Designing a minibinder against a Hydrogenothermaceae cupin

The chemical problem at this site was to cover a mixed surface with a small helical protein. The target, a cupin domain-containing protein from Hydrogenothermaceae, offered strands bearing nonpolar side chains, bordered by loops with lysines, glutamates and exposed backbone. A binder had to bury the greasy parts without leaving the polar groups beside them short of partners.

Target sequence: MALKIYPVSEKFSSEKPISEKLIATDNMVVVHFYLKKGQKIPLHASKSDVFVTVLRGKGKFFYGSEEQYELLEIEDSLYYYPEEPHGFEAEEDMIVQAVIAPNPQKKIEL

Starting binder, 63 residues: MSEEERKELLRETERAYKVAREMVAEAKKTGDISGALKRFLKQMPGYDSDLLIFIFWFVADQQ

In silico complex, binder last:
């Protein structure tokens, strides 16, 4: 049965980026990141596919290293390949929707 | 970034997720989330603290 999702209102923090997971299963995460201007999600990696879309604002979206980036603004999207280092930095107050599959938190079976 | 550095970042991030998942789960049982963050950072010396802080809060969100 389908589920209609209503994100809570703006969740910016002056102290750190905020995440709001809208859906989190083993197979996927849909999350909103809220970054005040200058805040950064640091470079990291996982085996997941990552698809990001800017819902508000603009920022630098790093791929491979912090020396390589795309500038994205509202309605722009970027796909990160599995294992590709990625992160992003807000050039103005920014909201990012990320779809991450599979969930990078799930327990890895040996 | 070299191939070796990319592989190391992947391993670091994966380990951070694994440990954070365990620490956040324990913190939810005890109610001490900020103490759990301090212990998490202590358990992973030599790792980038900004990465660890991001991973911890990402794991803790909505759990």
């Amino acid at each position: 049965m389908a589920l209609k999702i209503y994100p809570v209102s703006e969740k910016f923090s002056s102290e750190k980026p905020i995440s709001e997971k809208l859906i989190a299963t083993d197979n996927m995460v849909v999350v909103h990141f809220y970054l005040k201007k200058g805040q950064k999600i640091p470079l990291h990696a996982s085996k997941s596919d990552v698809f990001v879309t800017v819902l508000r604002g603009k920022g630098k979206f790093f791929y491979g290293s912090e020396e390589q980036y795309e500038l994205l603004e509202i309605e722009d999207s970027l796909y990160y390949y599995p294992e590709e280092p990625h992160g992003f930095e807000a050039e103005e107050d920014m909201i990012v929707q990320a779809v991450i599959a599979p969930n990078p938190q799930k327990k890895i079976e040996l | 970034m070299s191939e070796e550095e990319r592989k190391e970042l992947l391993r670091e991030t994966e380990r951070a997720y694994k440990v954070a998942r365990e620490m956040v789960a324990e913190a939810k049982k005890t109610g001490d989330i900020s103490g759990a963050l301090k212990r998490f950072l202590k358990q992973m010396p030599g790792y980038d603290s900004d990465l660890l802080i991001f991973i911890f809060w990402f794991v803790a969100d909505q759990q």

All structures and outcomes described here were computed, and none was confirmed by experiment. The starting binder met the target mainly through its first and third helices. Each candidate was made by editing the current lead and was then compared with it.

The first candidate was Met1Ile/Glu14Ala. The binder's Met1 lay against target Pro85, and Glu14 on the first helix formed a salt bridge with target Lys47. It ranked worse and was dropped. Ile1 still reached Pro85, but Ala14 had no steady partner. Losing the charge pair was a plausible cost, one that a new bridge from binder Arg6 to target Glu83 apparently did not repay.

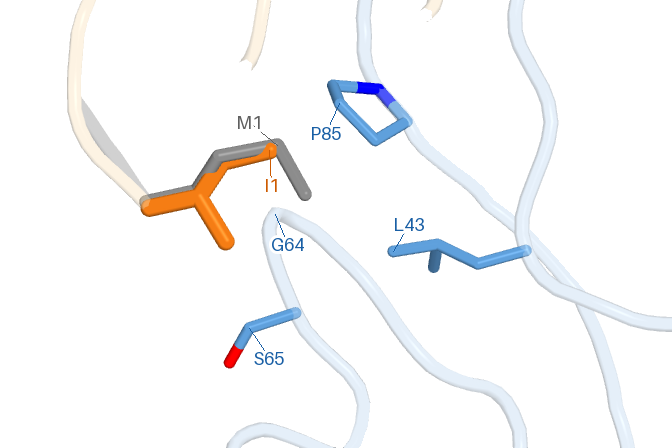
Met1Ile near target Leu43, Gly64, Ser65 and Pro85, with the old side chain in gray, the new one in orange and target residues in blue. Only one of the repeated predictions is pictured each time, with dashes for its possible hydrogen bonds; the discussion ignores those that don't recur across predictions.

Leu10Thr/Phe58Arg changed both contact helices. Leu10 rested on the target's Ala45, Ser46, Lys47 and Glu83, while Phe58 met target Lys21, Val31 and Phe33 and made a backbone hydrogen bond to Lys21. The candidate ranked far worse, and no reliable complex was predicted. Threonine offers less nonpolar surface than leucine, and arginine would bring a positive charge to a greasy patch beside a lysine. Either could have been responsible.

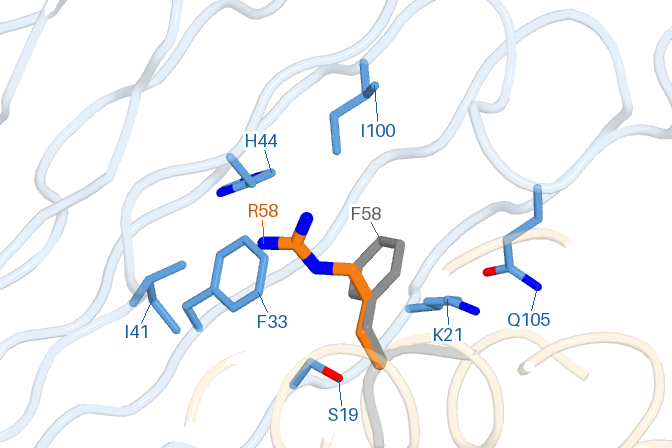
Phe58Arg laid onto the lead's pose, with target Ser19, Lys21, Phe33 and Ile100 among the residues drawn.

Phe54Gln/Asp61Lys altered two residues of the third helix. Phe54 sat among target Phe33, Ile41, Pro42 and His44, and Asp61 hydrogen-bonded to target Ser19 and the backbone of Lys21. This was expected to be a much weaker binder, and its placement was uncertain. The pair replaced a ring with a polar amide and reversed a charge near target lysines, both plausible liabilities.

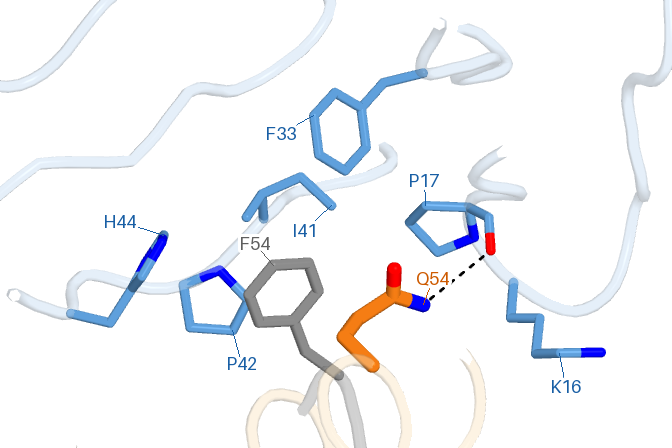
Phe54Gln with target Phe33, Ile41, Pro42 and His44.

Trp57Asp replaced a large third-helix ring that leaned on target Lys16. The ranking stayed about the same, so the lead was unchanged. Asp57 formed a salt bridge with that lysine, suggesting that a charge pair could stand in for the ring's contact. Elsewhere, binder Phe58 gained target Ile100 and binder Asp50 lost target Pro42.

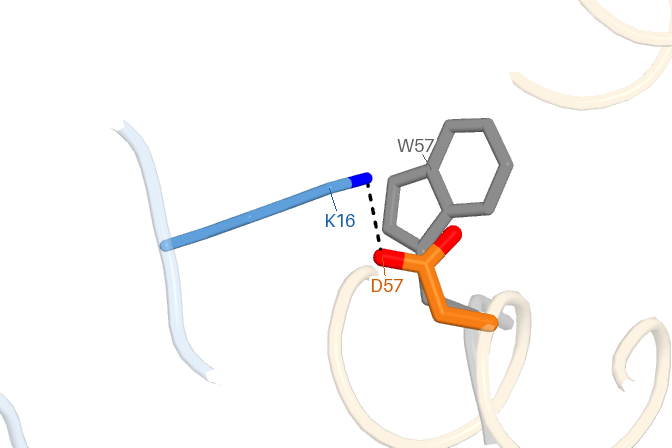
Trp57Asp beside target Lys16.

Leu9Tyr/Arg21Gln edited the first helix. Leu9 nestled against target Leu43, His44, Ala45 and Pro85, while the binder's Arg21 touched target Gln105 and Lys107 and hydrogen-bonded to the Gln105 backbone. It ranked far worse, with no trustworthy binding arrangement. Tyrosine may have been too bulky for the leucine's niche, although the change at 21 could not be excluded.

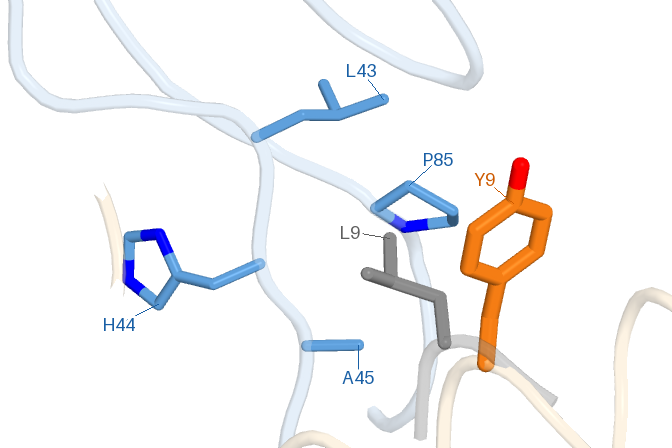
Leu9Tyr laid onto the lead's pose, with target Leu43, His44, Ala45 and Pro85.

Phe58Tyr added a hydroxyl to the ring that faced target Lys21, Val31 and Phe33. The candidate was expected to be a stronger binder and became the current lead. Tyr58 kept Lys21 and Phe33 and touched Ser19 in place of Val31, and binder Asp61 gained a hydrogen bond to the target's Ser19 backbone. Some contacts disappeared, including the bridge from binder Glu14 to target Lys47. A ring with a polar tip may suit this border between greasy and polar surface, though no hydrogen bond from the hydroxyl was identified.

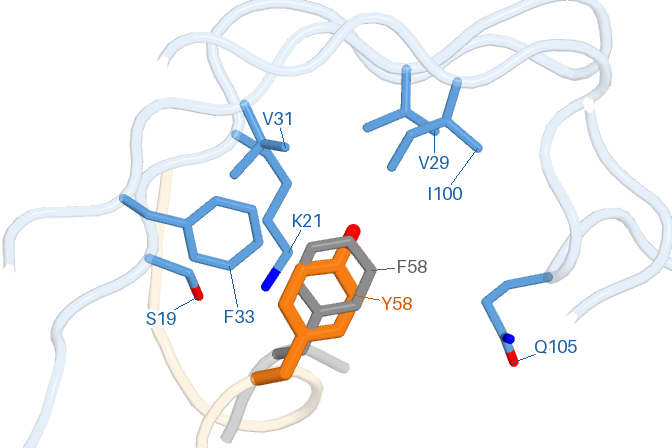
Phe58Tyr with target Ser19, Lys21, Val31 and Phe33.

Phe54Trp enlarged the ring lying among target Phe33, Ile41, Pro42 and His44. It ranked about level with the lead and was not kept. Tryptophan touched the same residues, so the site seemed to have room for a larger aromatic without rewarding it.

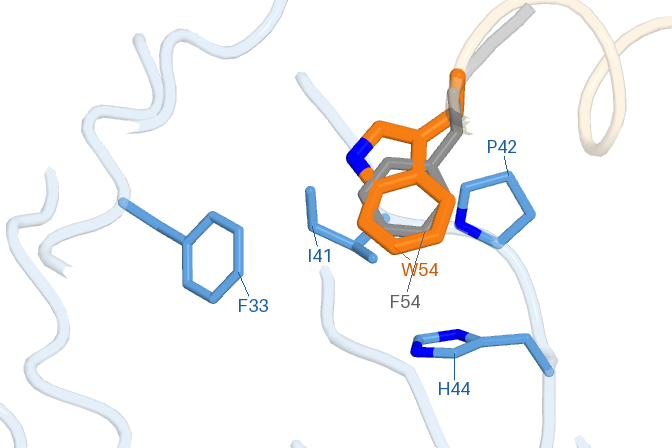
Phe54Trp among target Phe33, Ile41, Pro42 and His44.

Met1Ile was then tried alone, at the chain end next to target Pro85. The ranking was essentially unchanged, and Met1 stayed. Ile1 only grazed target Gly64, Ser65 and Pro85. This pointed to Glu14Ala as the likelier cost in the first candidate, though the lead had changed in between.

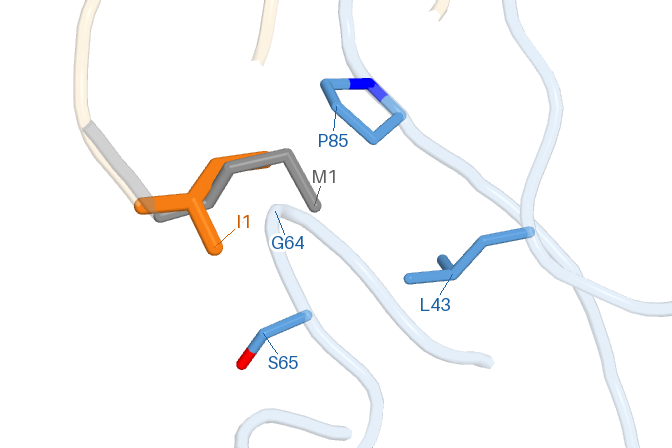
Met1Ile near target Gly64, Ser65 and Pro85.

Tyr17Phe/Asp48Pro combined a first-helix residue that touched target Gln105 with a loop residue that had no steady target contact. The pair ranked better, and both edits were carried forward. Phe17 still met Gln105, Pro48 stayed clear of the target, and binder Phe54 lost target Phe33. These contacts did not explain the gain. Proline might have stiffened the loop before the third helix, but neither edit was tested alone.

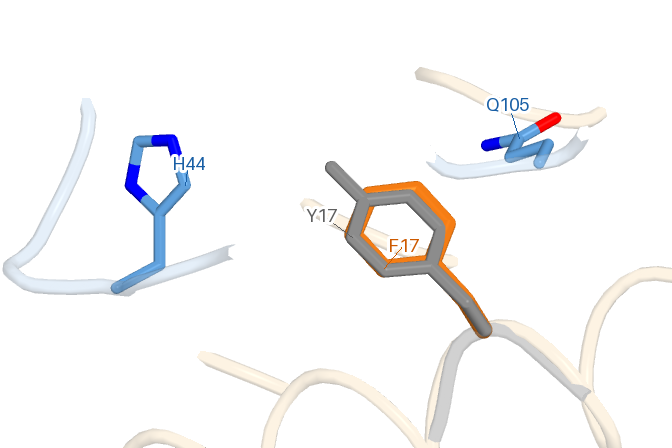
Tyr17Phe with target His44 and Gln105.

Leu37Lys/Trp57Asp paired a second-helix position lacking steady target contacts with another replacement of the ring beside target Lys16. This candidate was expected to be a stronger binder and took over as the current lead. Asp57 lay against Lys16, this time without a salt bridge, and Lys37 had no steady partner on the target. Trp57Asp had been neutral in an earlier background, so the gain could have come from Lys37, the combination or the changed surroundings.

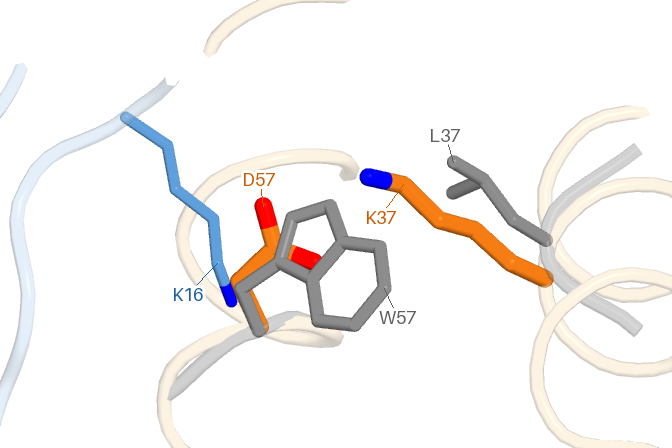
Trp57Asp and Leu37Lys with target Lys16.

Phe17Met/Asp61Val came next. Phe17 touched target Gln105, and Asp61 by now had a salt bridge to target Lys16 and hydrogen bonds to Ser19 and Lys21. The candidate ranked far worse and could not be placed with confidence. Valine could reproduce none of the carboxylate's polar interactions, a likely penalty, though the loss of the ring at 17 may have added to it.

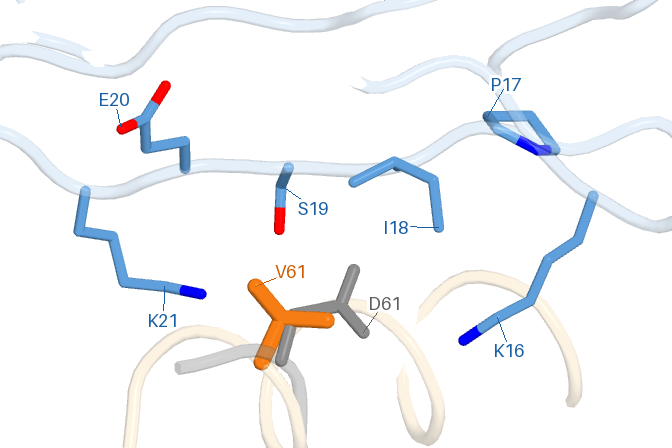
Asp61Val laid onto the lead's pose, with target Lys16, Ser19 and Lys21.

In Asp50Gly/Tyr58Ile, the outgoing Asp50 touched target Pro42, and Tyr58 covered target Ser19, Lys21 and Phe33. A much weaker binder was predicted, with no dependable pose. Glycine tends to loosen a helix, and isoleucine lacks the reach and flat face of a ring, so both edits could have unsettled the third helix.

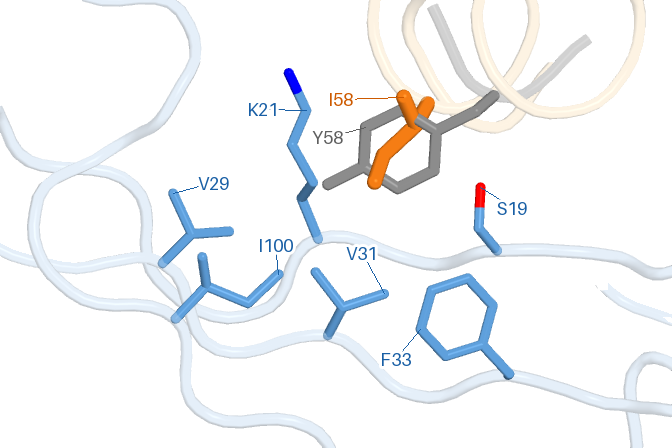
Tyr58Ile with target Ser19, Lys21, Val31 and Phe33.

Leu10His/Phe54Glu changed the leucine lying across target Ala45, Ser46, Lys47 and Glu83 and the ring against target Ile41, Pro42 and His44. It ranked far worse, and the modelled complex was unreliable. Both positions had now been made more polar twice with the same result, which suggested a need for nonpolar cover without isolating either one.

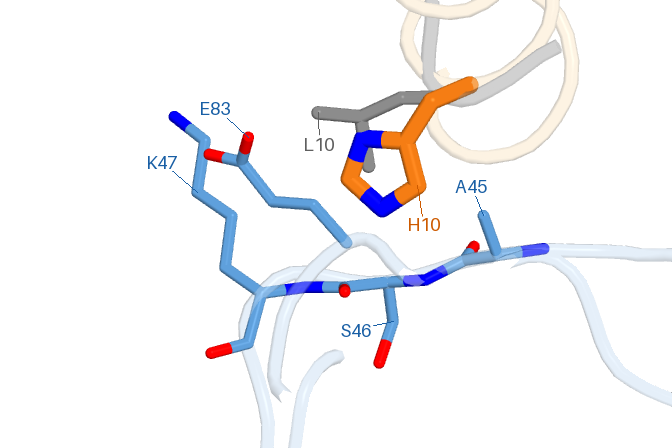
Leu10His laid onto the lead's pose, with target Ala45, Ser46, Lys47 and Glu83.

Arg21Met/Phe54Val replaced the binder arginine beside target Gln105 and the ring against target Ile41, Pro42 and His44. The candidate was expected to be a weaker binder and was set aside. Met21 touched target Gln105 and Leu110, but Val54 reached only Ile41, and binder Lys37 came close to the like charge of target Lys16. Given that tryptophan had been tolerated at 54, valine was probably too small despite being nonpolar.

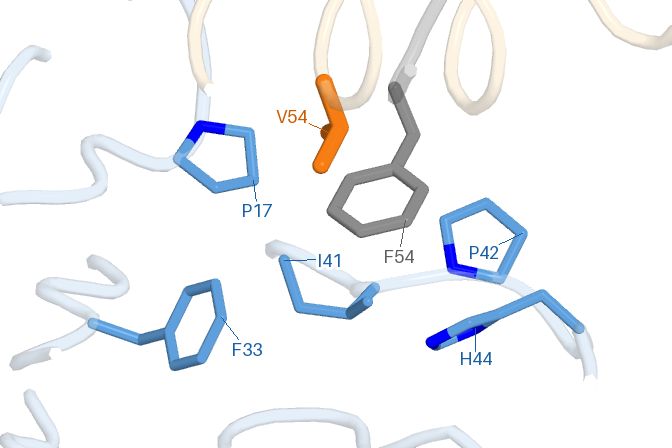
Phe54Val with target Phe33, Ile41, Pro42 and His44.

Thr13Ile/Asp61Tyr involved two hydrogen-bonding residues. Thr13 bonded to the backbone of target Ala45, and Asp61 engaged target Lys16, Ser19 and Lys21. The ranking was far worse, and no convincing arrangement emerged. Isoleucine has no hydroxyl to offer the backbone, and tyrosine is bulky and uncharged, so polar anchors were probably lost on both helices.

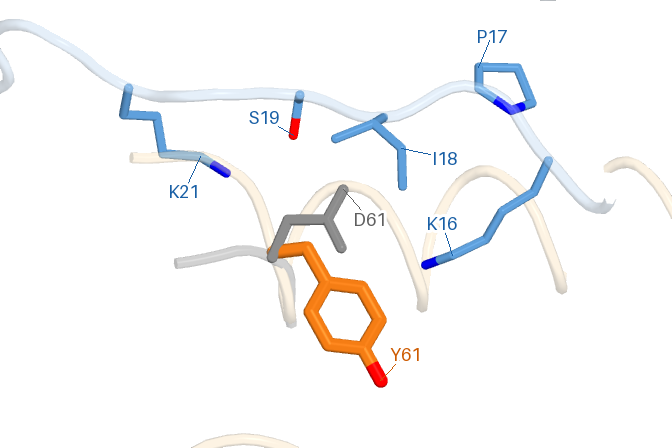
Asp61Tyr laid onto the lead's pose, with target Lys16, Ser19 and Lys21.

Leu51Tyr/Tyr58Leu moved an aromatic side chain along the third helix. Leu51 had touched target His44, and Tyr58 had covered target Ser19, Lys21 and Phe33. This candidate ranked far worse. Tyr51 met Pro42 in place of His44, while Leu58 held Lys21 and Val31 but missed Ser19 and Phe33. Binder Asp50 and Asp57 also lost their contacts. The result fitted a preference for a ring at 58, though added bulk at 51 could also have shifted the helix.

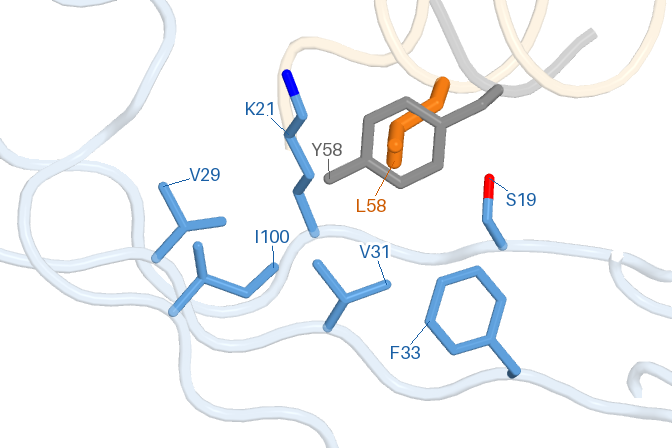
Tyr58Leu with target Ser19, Lys21, Val31 and Phe33.

Arg21Asn/Gln62Leu changed the binder arginine touching target Gln105 and a glutamine that only brushed target Ser19, Glu20 and Lys21. It was expected to be a stronger binder, and both edits were kept. Asn21 hydrogen-bonded to Gln105, and Leu62 settled against Ser19 and Lys21, with a backbone hydrogen bond to the latter. Binder Tyr58 gave up Lys21 and gained Val31. Leucine may have suited the nonpolar stem of the lysine, and asparagine the glutamine's polar groups, but their shares could not be separated.

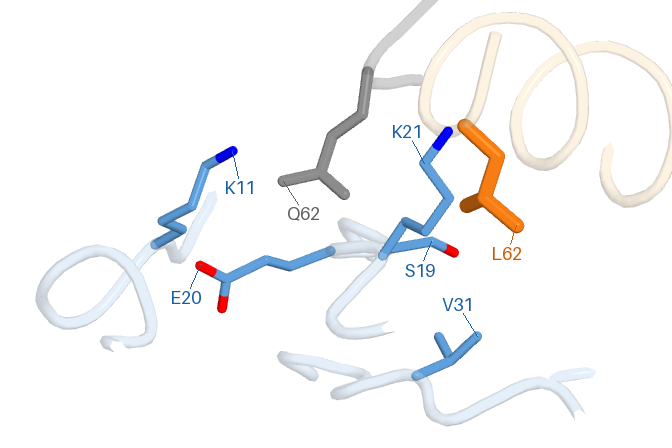
Gln62Leu with target Ser19, Glu20, Lys21 and Val31.

That candidate was the best overall. It carried Tyr17Phe/Arg21Asn/Leu37Lys/Asp48Pro/Trp57Asp/Phe58Tyr/Gln62Leu, ranked far better than the start and had a confidently predicted interface.

Final binder: MSEEERKELLRETERAFKVANEMVAEAKKTGDISGAKKRFLKQMPGYPSDLLIFIFDYVADLQ

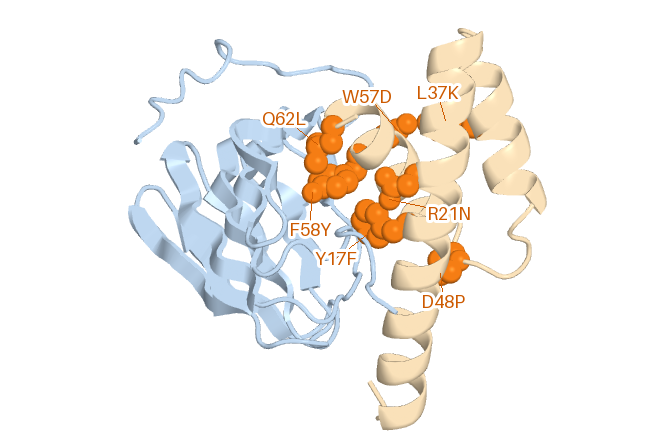
The final complex, with the target in pale blue, the binder in pale orange and side chains that differ from the start as orange spheres.

The predictions favored a binder with nonpolar anchors flanked by well-matched polar groups. On the third helix, that meant an aromatic ring at 54 against target Ile41, Pro42 and His44, and a ring at 58 over target Val31 and Phe33, where tyrosine over phenylalanine was the only gain traced to a single edit. Asp61 served target Lys16 and Ser19, and Leu62 covered target Lys21. On the first helix, the favored designs kept leucines at 9 and 10 against the target loops around Ala45 and Pro85, Thr13 for the Ala45 backbone and Glu14 near Lys47, with Phe17 and Asn21 meeting target Gln105. Positions 1 and 57 tolerated the alternatives tried.

The predictions disfavored candidates with small or polar residues at 54, nonaromatic residues at 58, any tested replacement of Asp61, more polar residues at 10, tyrosine at 9 or 51, or the loss of Thr13 or Glu14. These cautions all came from paired edits, so they were firmest at 54, 58 and 61, where several different substitutions pointed the same way.